# Editing a nanobody against Ferp_1096

The target is the UPF0248 protein Ferp_1096 from Archaeoglobales.

Target sequence: MRKYSLRDLINKVIWHPELDRKKLEIRFIDRPEGVSAIRGDEIEEVGHKFVFAHVPIPYHRIVEVRYDGKVIWRKGEKVDLSRI

Starting nanobody, numbered sequentially along the chain: EVQLVESGGGLVQPGGSLRLSCAASGVTSSNVSSGWFRQAPGKGREFVATHKAYGSSSRTNYADSVKGRFTISRDNAGNSVYLQMNSLRAEDTAVYYCLFYVFDPSDPYVGDTYWGQGTQVTVSS

This is the structural model for those sequences.
């Protein structure tokens, strides 16, 4: 059974016809006590080590991914592509 | 190797139209999604339109700023993607990049992104 990465989850939302990138939200640590978010329409490229938007976001700083307001992944969980 | 070549950019007056083309070579998968992004001076690259396709499913999506004015389309072979831009405005001035996301033939959830070189669109009176 294949294990999927967070990159695979994000790419599914962005590139599969059943999903809408405008409904994707990626929440990440951008300072010691702060969490920021980007939406899927702000993403320029889903790289192997970084999600590139106006700044590069390394995957280890991503704490939560939401789709249409619902959490589909939290840091510490395995990626489950069947939930979206 | 996958290579993308954009064409069709240029200078046009407000209210005018342009048609951008993007031709791909080296694509070996039957499943490909494609799209257009643009970058205005001093700004980040922004999503414009996508034509997503996998198997028999397809869907187009547009940025709110271009909806109703721009139309993405794709040839039947899937090796070219187009962006028809109507009712152009000064704020549409940007370098337009085409992009292909090529799905792995053996796994629907894995793939890679390839970018074109960009073509300049300038809307000015």
């Amino acid at each position: 059974m294949r294990k999927y990465s967070l990159r695979d989850l994000i790419n599914k939302v962005i590139w599969h016809p059943e999903l809408d990138r405008k409904k994707l939200e990626i929440r990440f640590i951008d300072r010691p006590e702060g969490v920021s978010a980007i939406r899927g329409d702000e993403i320029e490229e889903v790289g192997h080590k970084f999600v590139f938007a106006h700044v590069p976001i390394p995957y280890h700083r991503i704490v939560e991914v939401r789709y249409d307001g619902k959490v589909i992944w939290r840091k510490g969980e395995k990626v489950d592509l069947s939930r979206i | 190797e996958v290579q993308l070549v954009e064409s069709g950019g240029g200078l046009v007056q407000p209210g005018g139209s342009l048609r951008l083309s993007c031709a791909a070579s080296g694509v070996t998968s039957s499943n490909v999604s494609s799209g257009w992004f643009r970058q205005a001076p001093g700004k980040g690259r922004e999503f414009v339109a996508t034509h997503k396709a996998y198997g028999s499913s397809s869907r187009t999506n547009y940025a709110d700023s271009v909806k109703g004015r721009f139309t993405i389309s794709r040839d039947n072979a899937g090796n070219s993607v187009y962006l028809q831009m109507n009712s152009l405005r000064a704020e549409d001035t940007a370098v337009y990049y085409c992009l292909f996301y090529v799905f792995d033939p053996s796994d629907p959830y894995v793939g890679d992104t390839y970018w074109g070189q960009g073509t300049q669109v300038t809307v000015s009176s």

All structures and binding outcomes here are computed predictions, not laboratory measurements.

## Step 1: lysine at 50, arginine at 52, phenylalanine at 54

The binder's CDR2 gets lysine in place of Thr50, arginine in place of Lys52 and phenylalanine in place of Tyr54. The original residues cover the target's Ile14 to Pro17, with Lys52 hydrogen-bonding to the backbone of Val13, Ile14, His16 and Leu19.

The result is likely a poorer binder than the starting design. Arg52 keeps only some of those bonds, and Lys50 brings positive charge near the target's Arg21. Either could hurt.

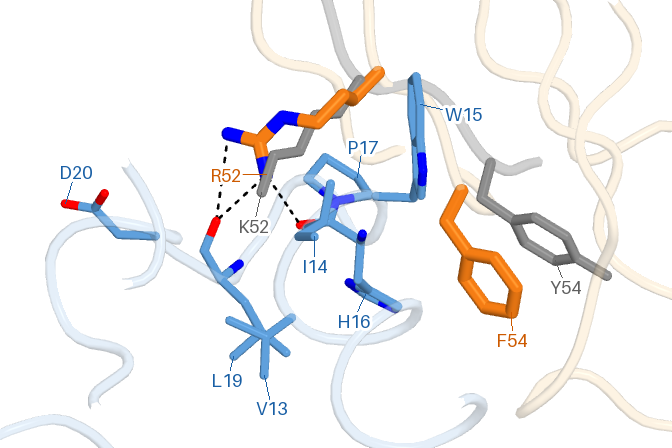
Arginine in place of Lys52 and phenylalanine in place of Tyr54 beside target Val13 to Pro17, with old side chains gray, new ones orange and target residues blue. Throughout, dashed lines are the polar contacts of just the one model drawn; the text follows the consensus of the predictions, so the two can differ.

## Step 2: leucine at 50, histidine at 108, alanine at 111

Next come leucine in place of Thr50, histidine in place of Pro108 and alanine in place of Gly111. The old residues respectively touch the target's Trp15, hydrogen-bond through the backbone to His16 and graze Arg7.

Relative to the starting design, the predicted association weakens sharply. The model cannot place this binder reliably, and no single replacement can be blamed.

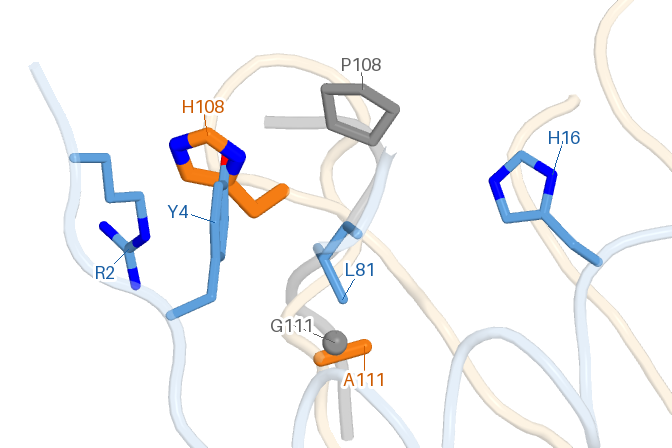
Histidine in place of Pro108 and alanine in place of Gly111, overlaid on the earlier pose with target Arg2, Tyr4, His16 and Leu81.

## Step 3: tryptophan at 57

This step puts tryptophan in place of Ser57, a CDR2 residue resting against the target's Pro17.

In this variant, predicted recognition is poorer. Tryptophan keeps that contact and adds packing and a hydrogen bond with the target's Glu18, so the contacts don't explain the decline.

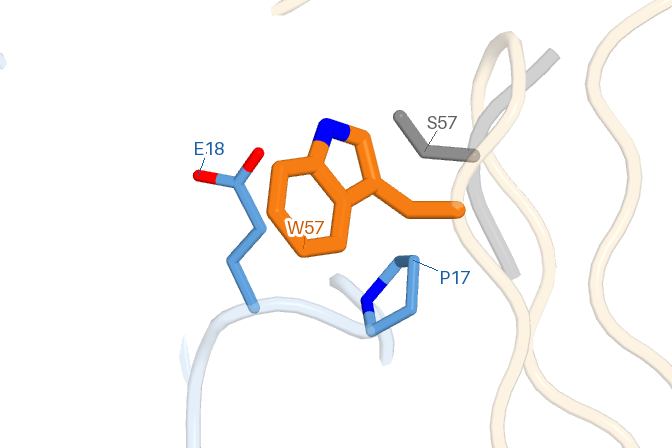
Tryptophan in place of Ser57, with target Pro17 and Glu18.

## Step 4: leucine at 52

Here the binder gets leucine in place of Lys52, the residue that hydrogen-bonds to the target's backbone around Ile14 and His16.

Should this replacement be made, recognition is expected to improve, and it is carried forward. Leucine loses those bonds but lies against the target's Trp15, His16 and Pro17. These rings may suit a hydrocarbon better than a charge that must shed water.

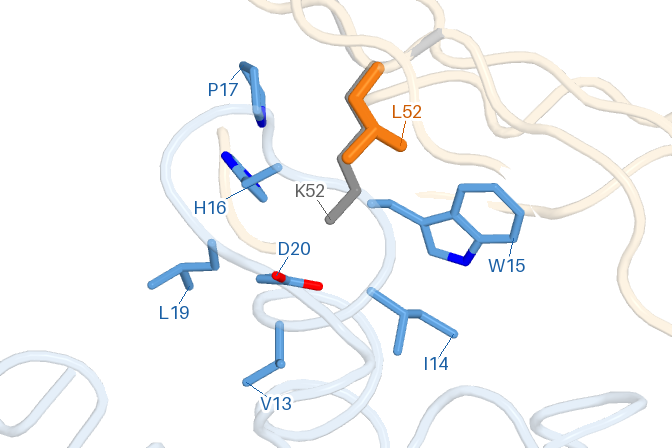
Leucine in place of Lys52, with target Val13 to Pro17 and Leu19.

## Step 5: arginine at 99, isoleucine at 107, arginine at 109

Consider arginine in place of Leu99, isoleucine in place of Asp107 and arginine in place of Tyr109, all in CDR3. Leu99 touches the target's Trp15, Asp107 hydrogen-bonds to Tyr4, and Tyr109 meets Tyr4, Lys12, His16 and Leu81.

Predicted binding falls far below the best design so far. The Tyr4 hydrogen bond disappears and Arg109 sits near the target's Lys12, so repulsion may contribute.

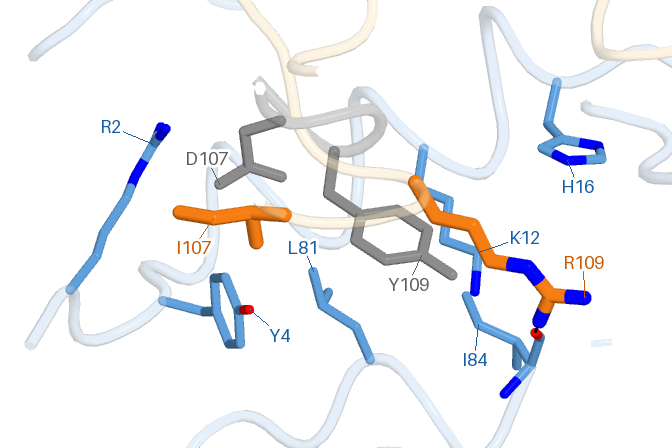
Isoleucine in place of Asp107 and arginine in place of Tyr109, with target Arg2, Tyr4, Lys12, His16 and Leu81.

## Step 6: leucine at 57

The next variant has leucine in place of Ser57, beside the target's Pro17.

The prediction is no gain, no loss, and serine stays. Leucine also reaches the target's Glu18, but extra contact there seems to buy little.

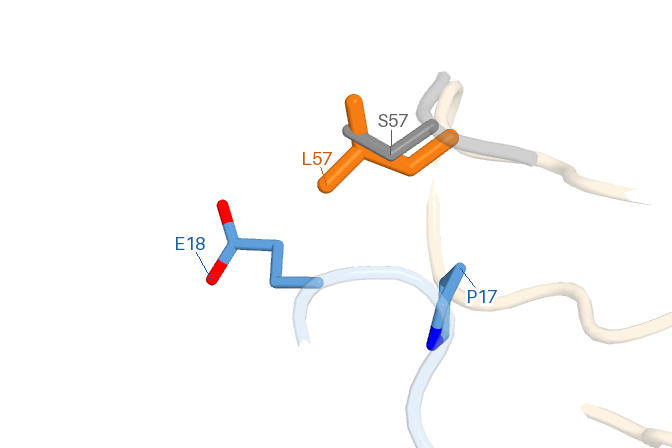
Leucine in place of Ser57, with target Pro17 and Glu18.

## Step 7: tyrosine at 99

Now the binder takes tyrosine in place of Leu99, which leans on the target's Trp15.

This is likely a poorer binder than the best design so far. Tyrosine still touches Trp15, but its larger ring may fit the space less comfortably.

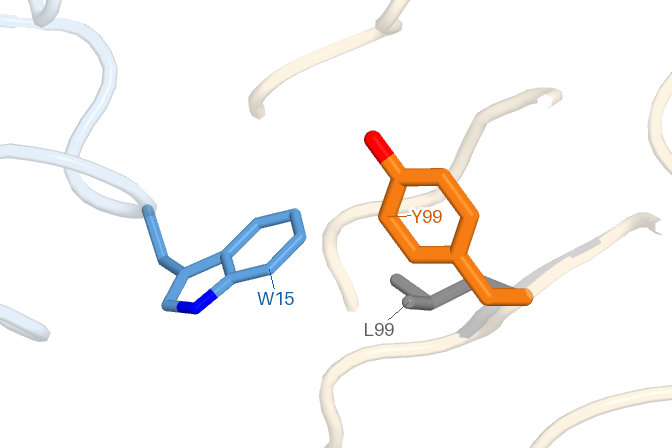
Tyrosine in place of Leu99, with target Trp15.

## Step 8: glycine at 107

This step tries glycine in place of Asp107, which contacts and hydrogen-bonds to the target's Tyr4.

Relative to the best design so far, the modelled association weakens. Glycine only brushes the target's Arg2, and the binder's Phe103 and Pro108 let go of His16. The aspartate may steady the surrounding loop.

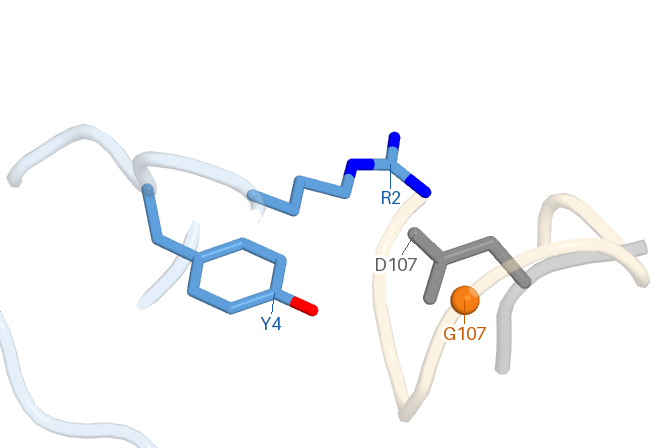
Glycine in place of Asp107, with target Arg2 and Tyr4.

## Step 9: threonine at 58

The replacement is threonine in place of Ser58, which only skims the target's Pro17.

Predicted recognition is intact but no better, so serine stays. Threonine is equally peripheral, probably leaving its extra methyl little to do.

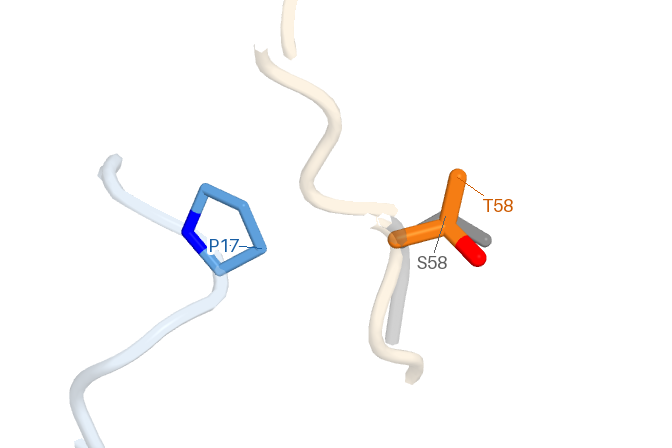
Threonine in place of Ser58, with target Pro17.

## Step 10: asparagine at 111

Next is asparagine in place of Gly111, a CDR3 residue in glancing contact with the target's Arg7.

With this change, recognition is expected to deteriorate badly, and no dependable binding arrangement emerges. The loop may need glycine's small size or backbone freedom.

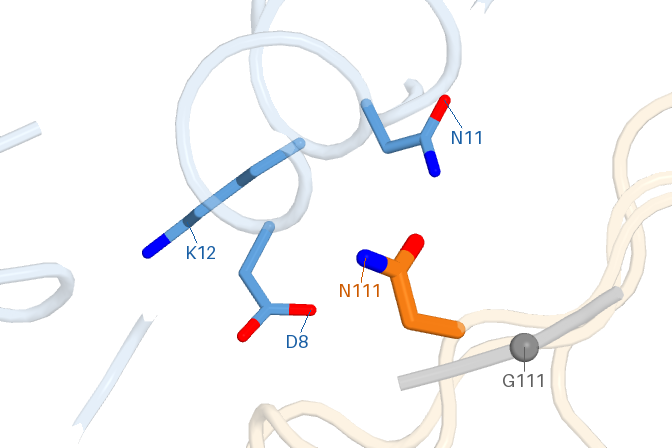
Asparagine in place of Gly111, with target Asp8, Asn11 and Lys12.

## Step 11: glycine at 33

Consider glycine in place of Ser33, a CDR1 residue that touches the target's Trp15 and hydrogen-bonds to its backbone.

Predicted binding worsens greatly, and the binder's placement becomes uncertain. The serine hydroxyl may be an important anchor.

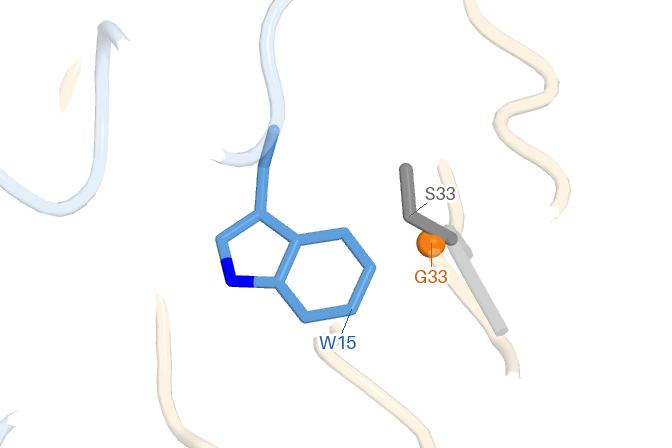
Glycine in place of Ser33, with target Trp15.

## Step 12: threonine at 58, leucine at 103, aspartate at 109

This variant combines threonine in place of Ser58, leucine in place of Phe103 and aspartate in place of Tyr109. Ser58 skims the target's Pro17, Phe103 touches Trp15 and His16, and Tyr109 meets Tyr4, Lys12, His16 and Leu81.

It is a keeper, predicted to bind better, and all three replacements carry forward. Leu103 makes no lasting contact, while Asp109 retains the target's Tyr4 and Leu81. Negative charge may suit the nearby target Lys12. Thr58 alone was neutral, but the other two effects cannot be separated.

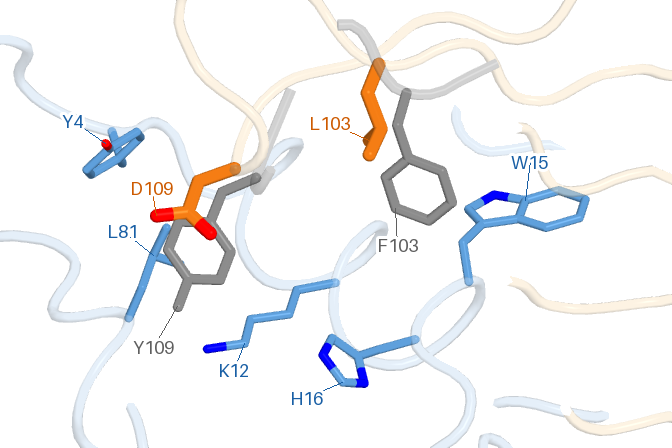
Leucine in place of Phe103 and aspartate in place of Tyr109, with target Tyr4, Lys12, Trp15, His16 and Leu81.

## Step 13: aspartate at 52, glutamate at 54, glutamine at 113

The binder gets aspartate in place of Leu52, glutamate in place of Tyr54 and glutamine in place of Thr113. The first two originals cover the target's Trp15 to Pro17, while Thr113 grazes Trp15.

This is likely a far poorer binder than the best design so far, with no trustworthy docked structure. Placing acids against that largely nonpolar patch may be costly.

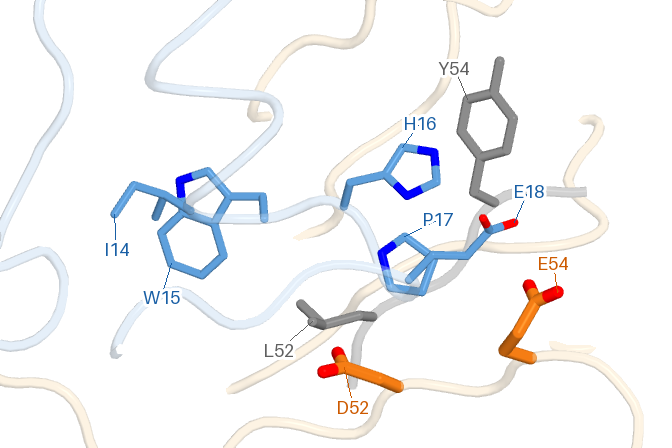
Aspartate in place of Leu52 and glutamate in place of Tyr54, with target Ile14 to Glu18.

## Step 14: isoleucine at 52, alanine at 57, leucine at 112

Here we have isoleucine in place of Leu52, alanine in place of Ser57 and leucine in place of Asp112. Leu52 touches the target's Trp15 and Pro17, Ser57 touches Pro17, and Asp112 forms a salt bridge with Arg7.

The predicted association weakens greatly. Ile52 keeps leucine's partners, but Ala57 and Leu112 make no consistent contact. Losing the Arg7 bridge and the binder's Ser33 hydrogen bond may outweigh a new bridge from Asp109 to the target's Lys12.

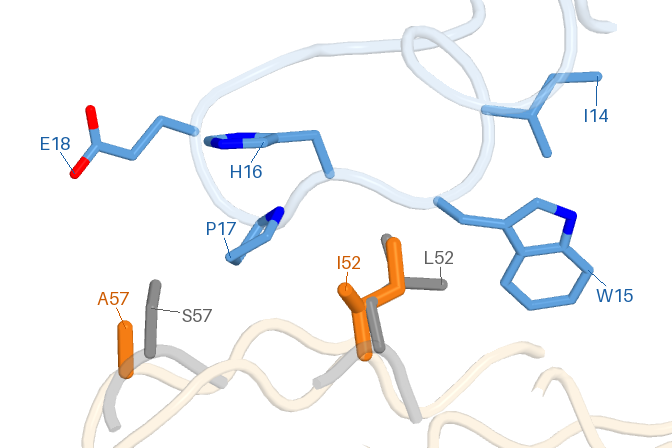
Isoleucine in place of Leu52 and alanine in place of Ser57, with target Ile14 to Glu18.

## Step 15: tryptophan at 54

This step puts tryptophan in place of Tyr54, which lies against the target's His16 and Pro17.

Modelled recognition is poorer. Tryptophan additionally reaches the target's Lys12 and Trp15, but the binder's Ser33 loses its hydrogen bond, suggesting that the bigger ring shifts the fit.

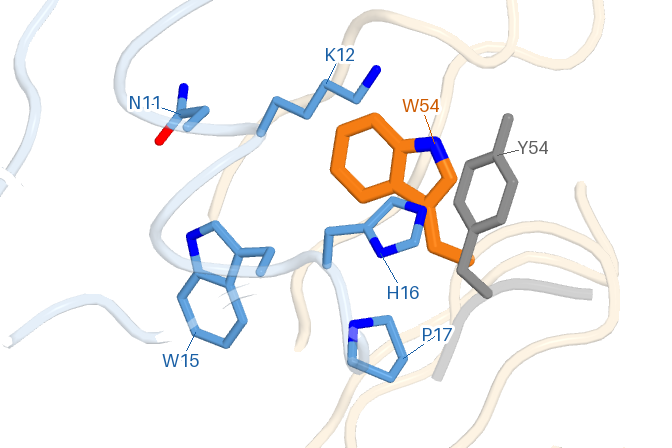
Tryptophan in place of Tyr54, with target Lys12, Trp15, His16 and Pro17.

## Step 16: glycine at 54

Next comes glycine in place of Tyr54, the same partner of the target's His16 and Pro17.

Should this replacement be made, recognition is predicted to deteriorate sharply. Glycine holds no contact, and the binder's Ser57 and Arg59 also leave Pro17. A tyrosine-sized ring seems to position this loop.

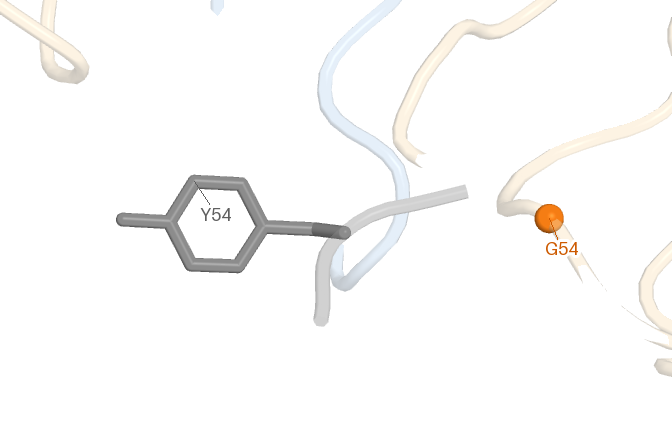
Glycine in place of Tyr54, with the old binder overlaid on the new pose and no target residue near enough to draw.

## Step 17: tyrosine at 111

Consider tyrosine in place of Gly111, whose backbone now hydrogen-bonds to the target's Arg7.

Computed binding is much worse, and the model settles on no convincing complex. As with asparagine, there may be no room for a side chain.

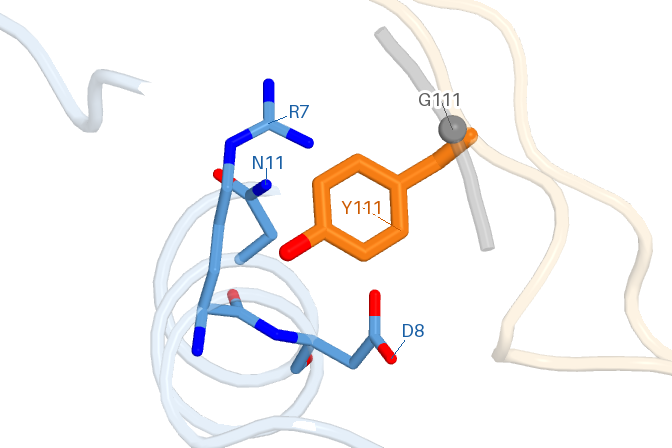
Tyrosine in place of Gly111, overlaid on the earlier pose with target Arg7, Asp8 and Asn11.

## Step 18: phenylalanine at 99

This variant has phenylalanine in place of Leu99, against the target's Trp15.

It is dropped, with far worse predicted binding and no reliable placement. As with tyrosine, an aromatic ring may crowd the site.

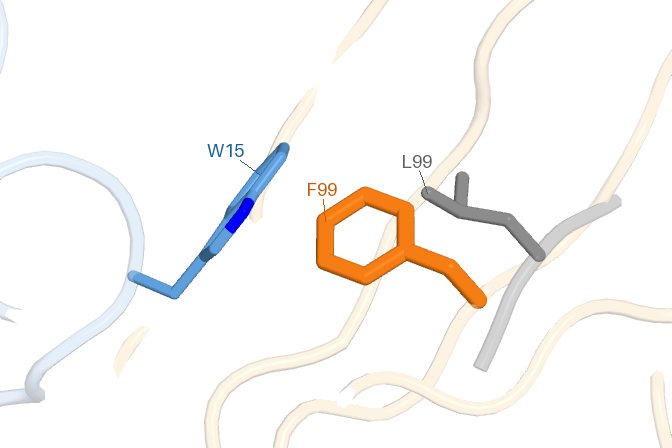
Phenylalanine in place of Leu99, with target Trp15.

## Step 19: proline at 99

The binder now takes proline in place of Leu99, again facing the target's Trp15.

This is likely a better binder than the best design so far, and it is kept. Proline holds the Trp15 contact, the binder's Leu52 regains His16, and its framework Arg45 forms a salt bridge with the target's Glu45. A compact, rigid residue may seat CDR3 better.

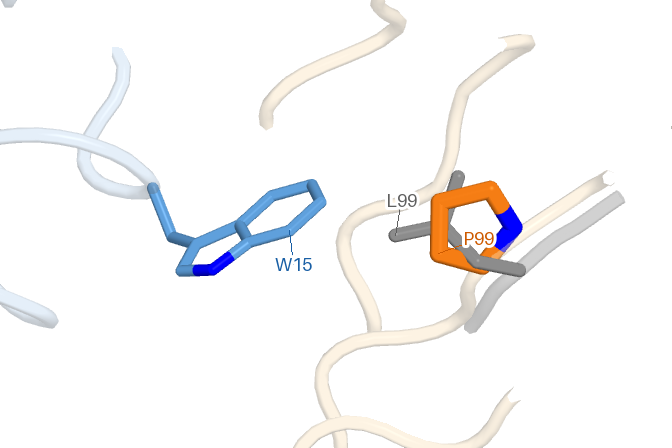
Proline in place of Leu99, with target Trp15.

## The final design

The overall best carries Leu52, Thr58, Pro99, Leu103 and Asp109. It has a confidently modelled interface and is predicted to bind far better than the start.

Final sequence: EVQLVESGGGLVQPGGSLRLSCAASGVTSSNVSSGWFRQAPGKGREFVATHLAYGSSTRTNYADSVKGRFTISRDNAGNSVYLQMNSLRAEDTAVYYCPFYVLDPSDPDVGDTYWGQGTQVTVSS

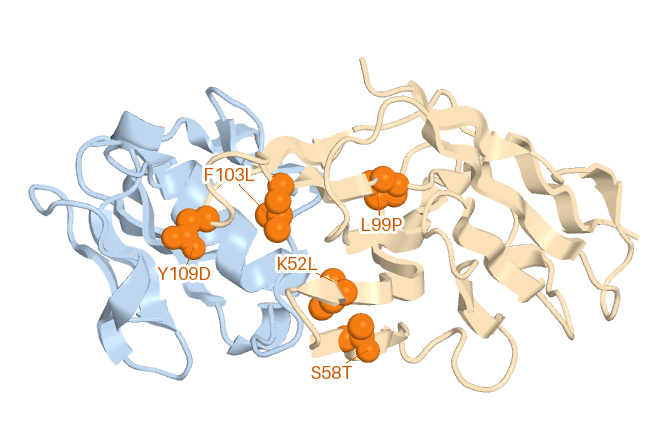
The final complex, with the target pale blue, the binder pale orange and the changed side chains as orange spheres.

## What this target wants

The predictions favor a close, largely nonpolar fit around the target's Trp15, His16 and Pro17. On the binder, that means leucine at 52, tyrosine at 54 and compact proline at 99, with Ser33 hydrogen-bonding to the Trp15 backbone. The binder's Tyr101, never varied, also touches Trp15.

They also favor an acidic CDR3 facing the target's Arg2, Tyr4 and Arg7. The binder's Asp104 and Asp112 pair with the arginines, while Asp107 and Asp109 meet the tyrosine. Only Asp107 was tested alone.

The models argue against aromatic rings at binder position 99, tryptophan at 54 or 57, glycine at 33, 54 or 107, and replacing Gly111. More tentatively, they discourage positive charge near the target's Lys12 or Arg21, and acids against the Trp15 to Pro17 patch. Modest changes at binder positions 57 and 58 make little predicted difference.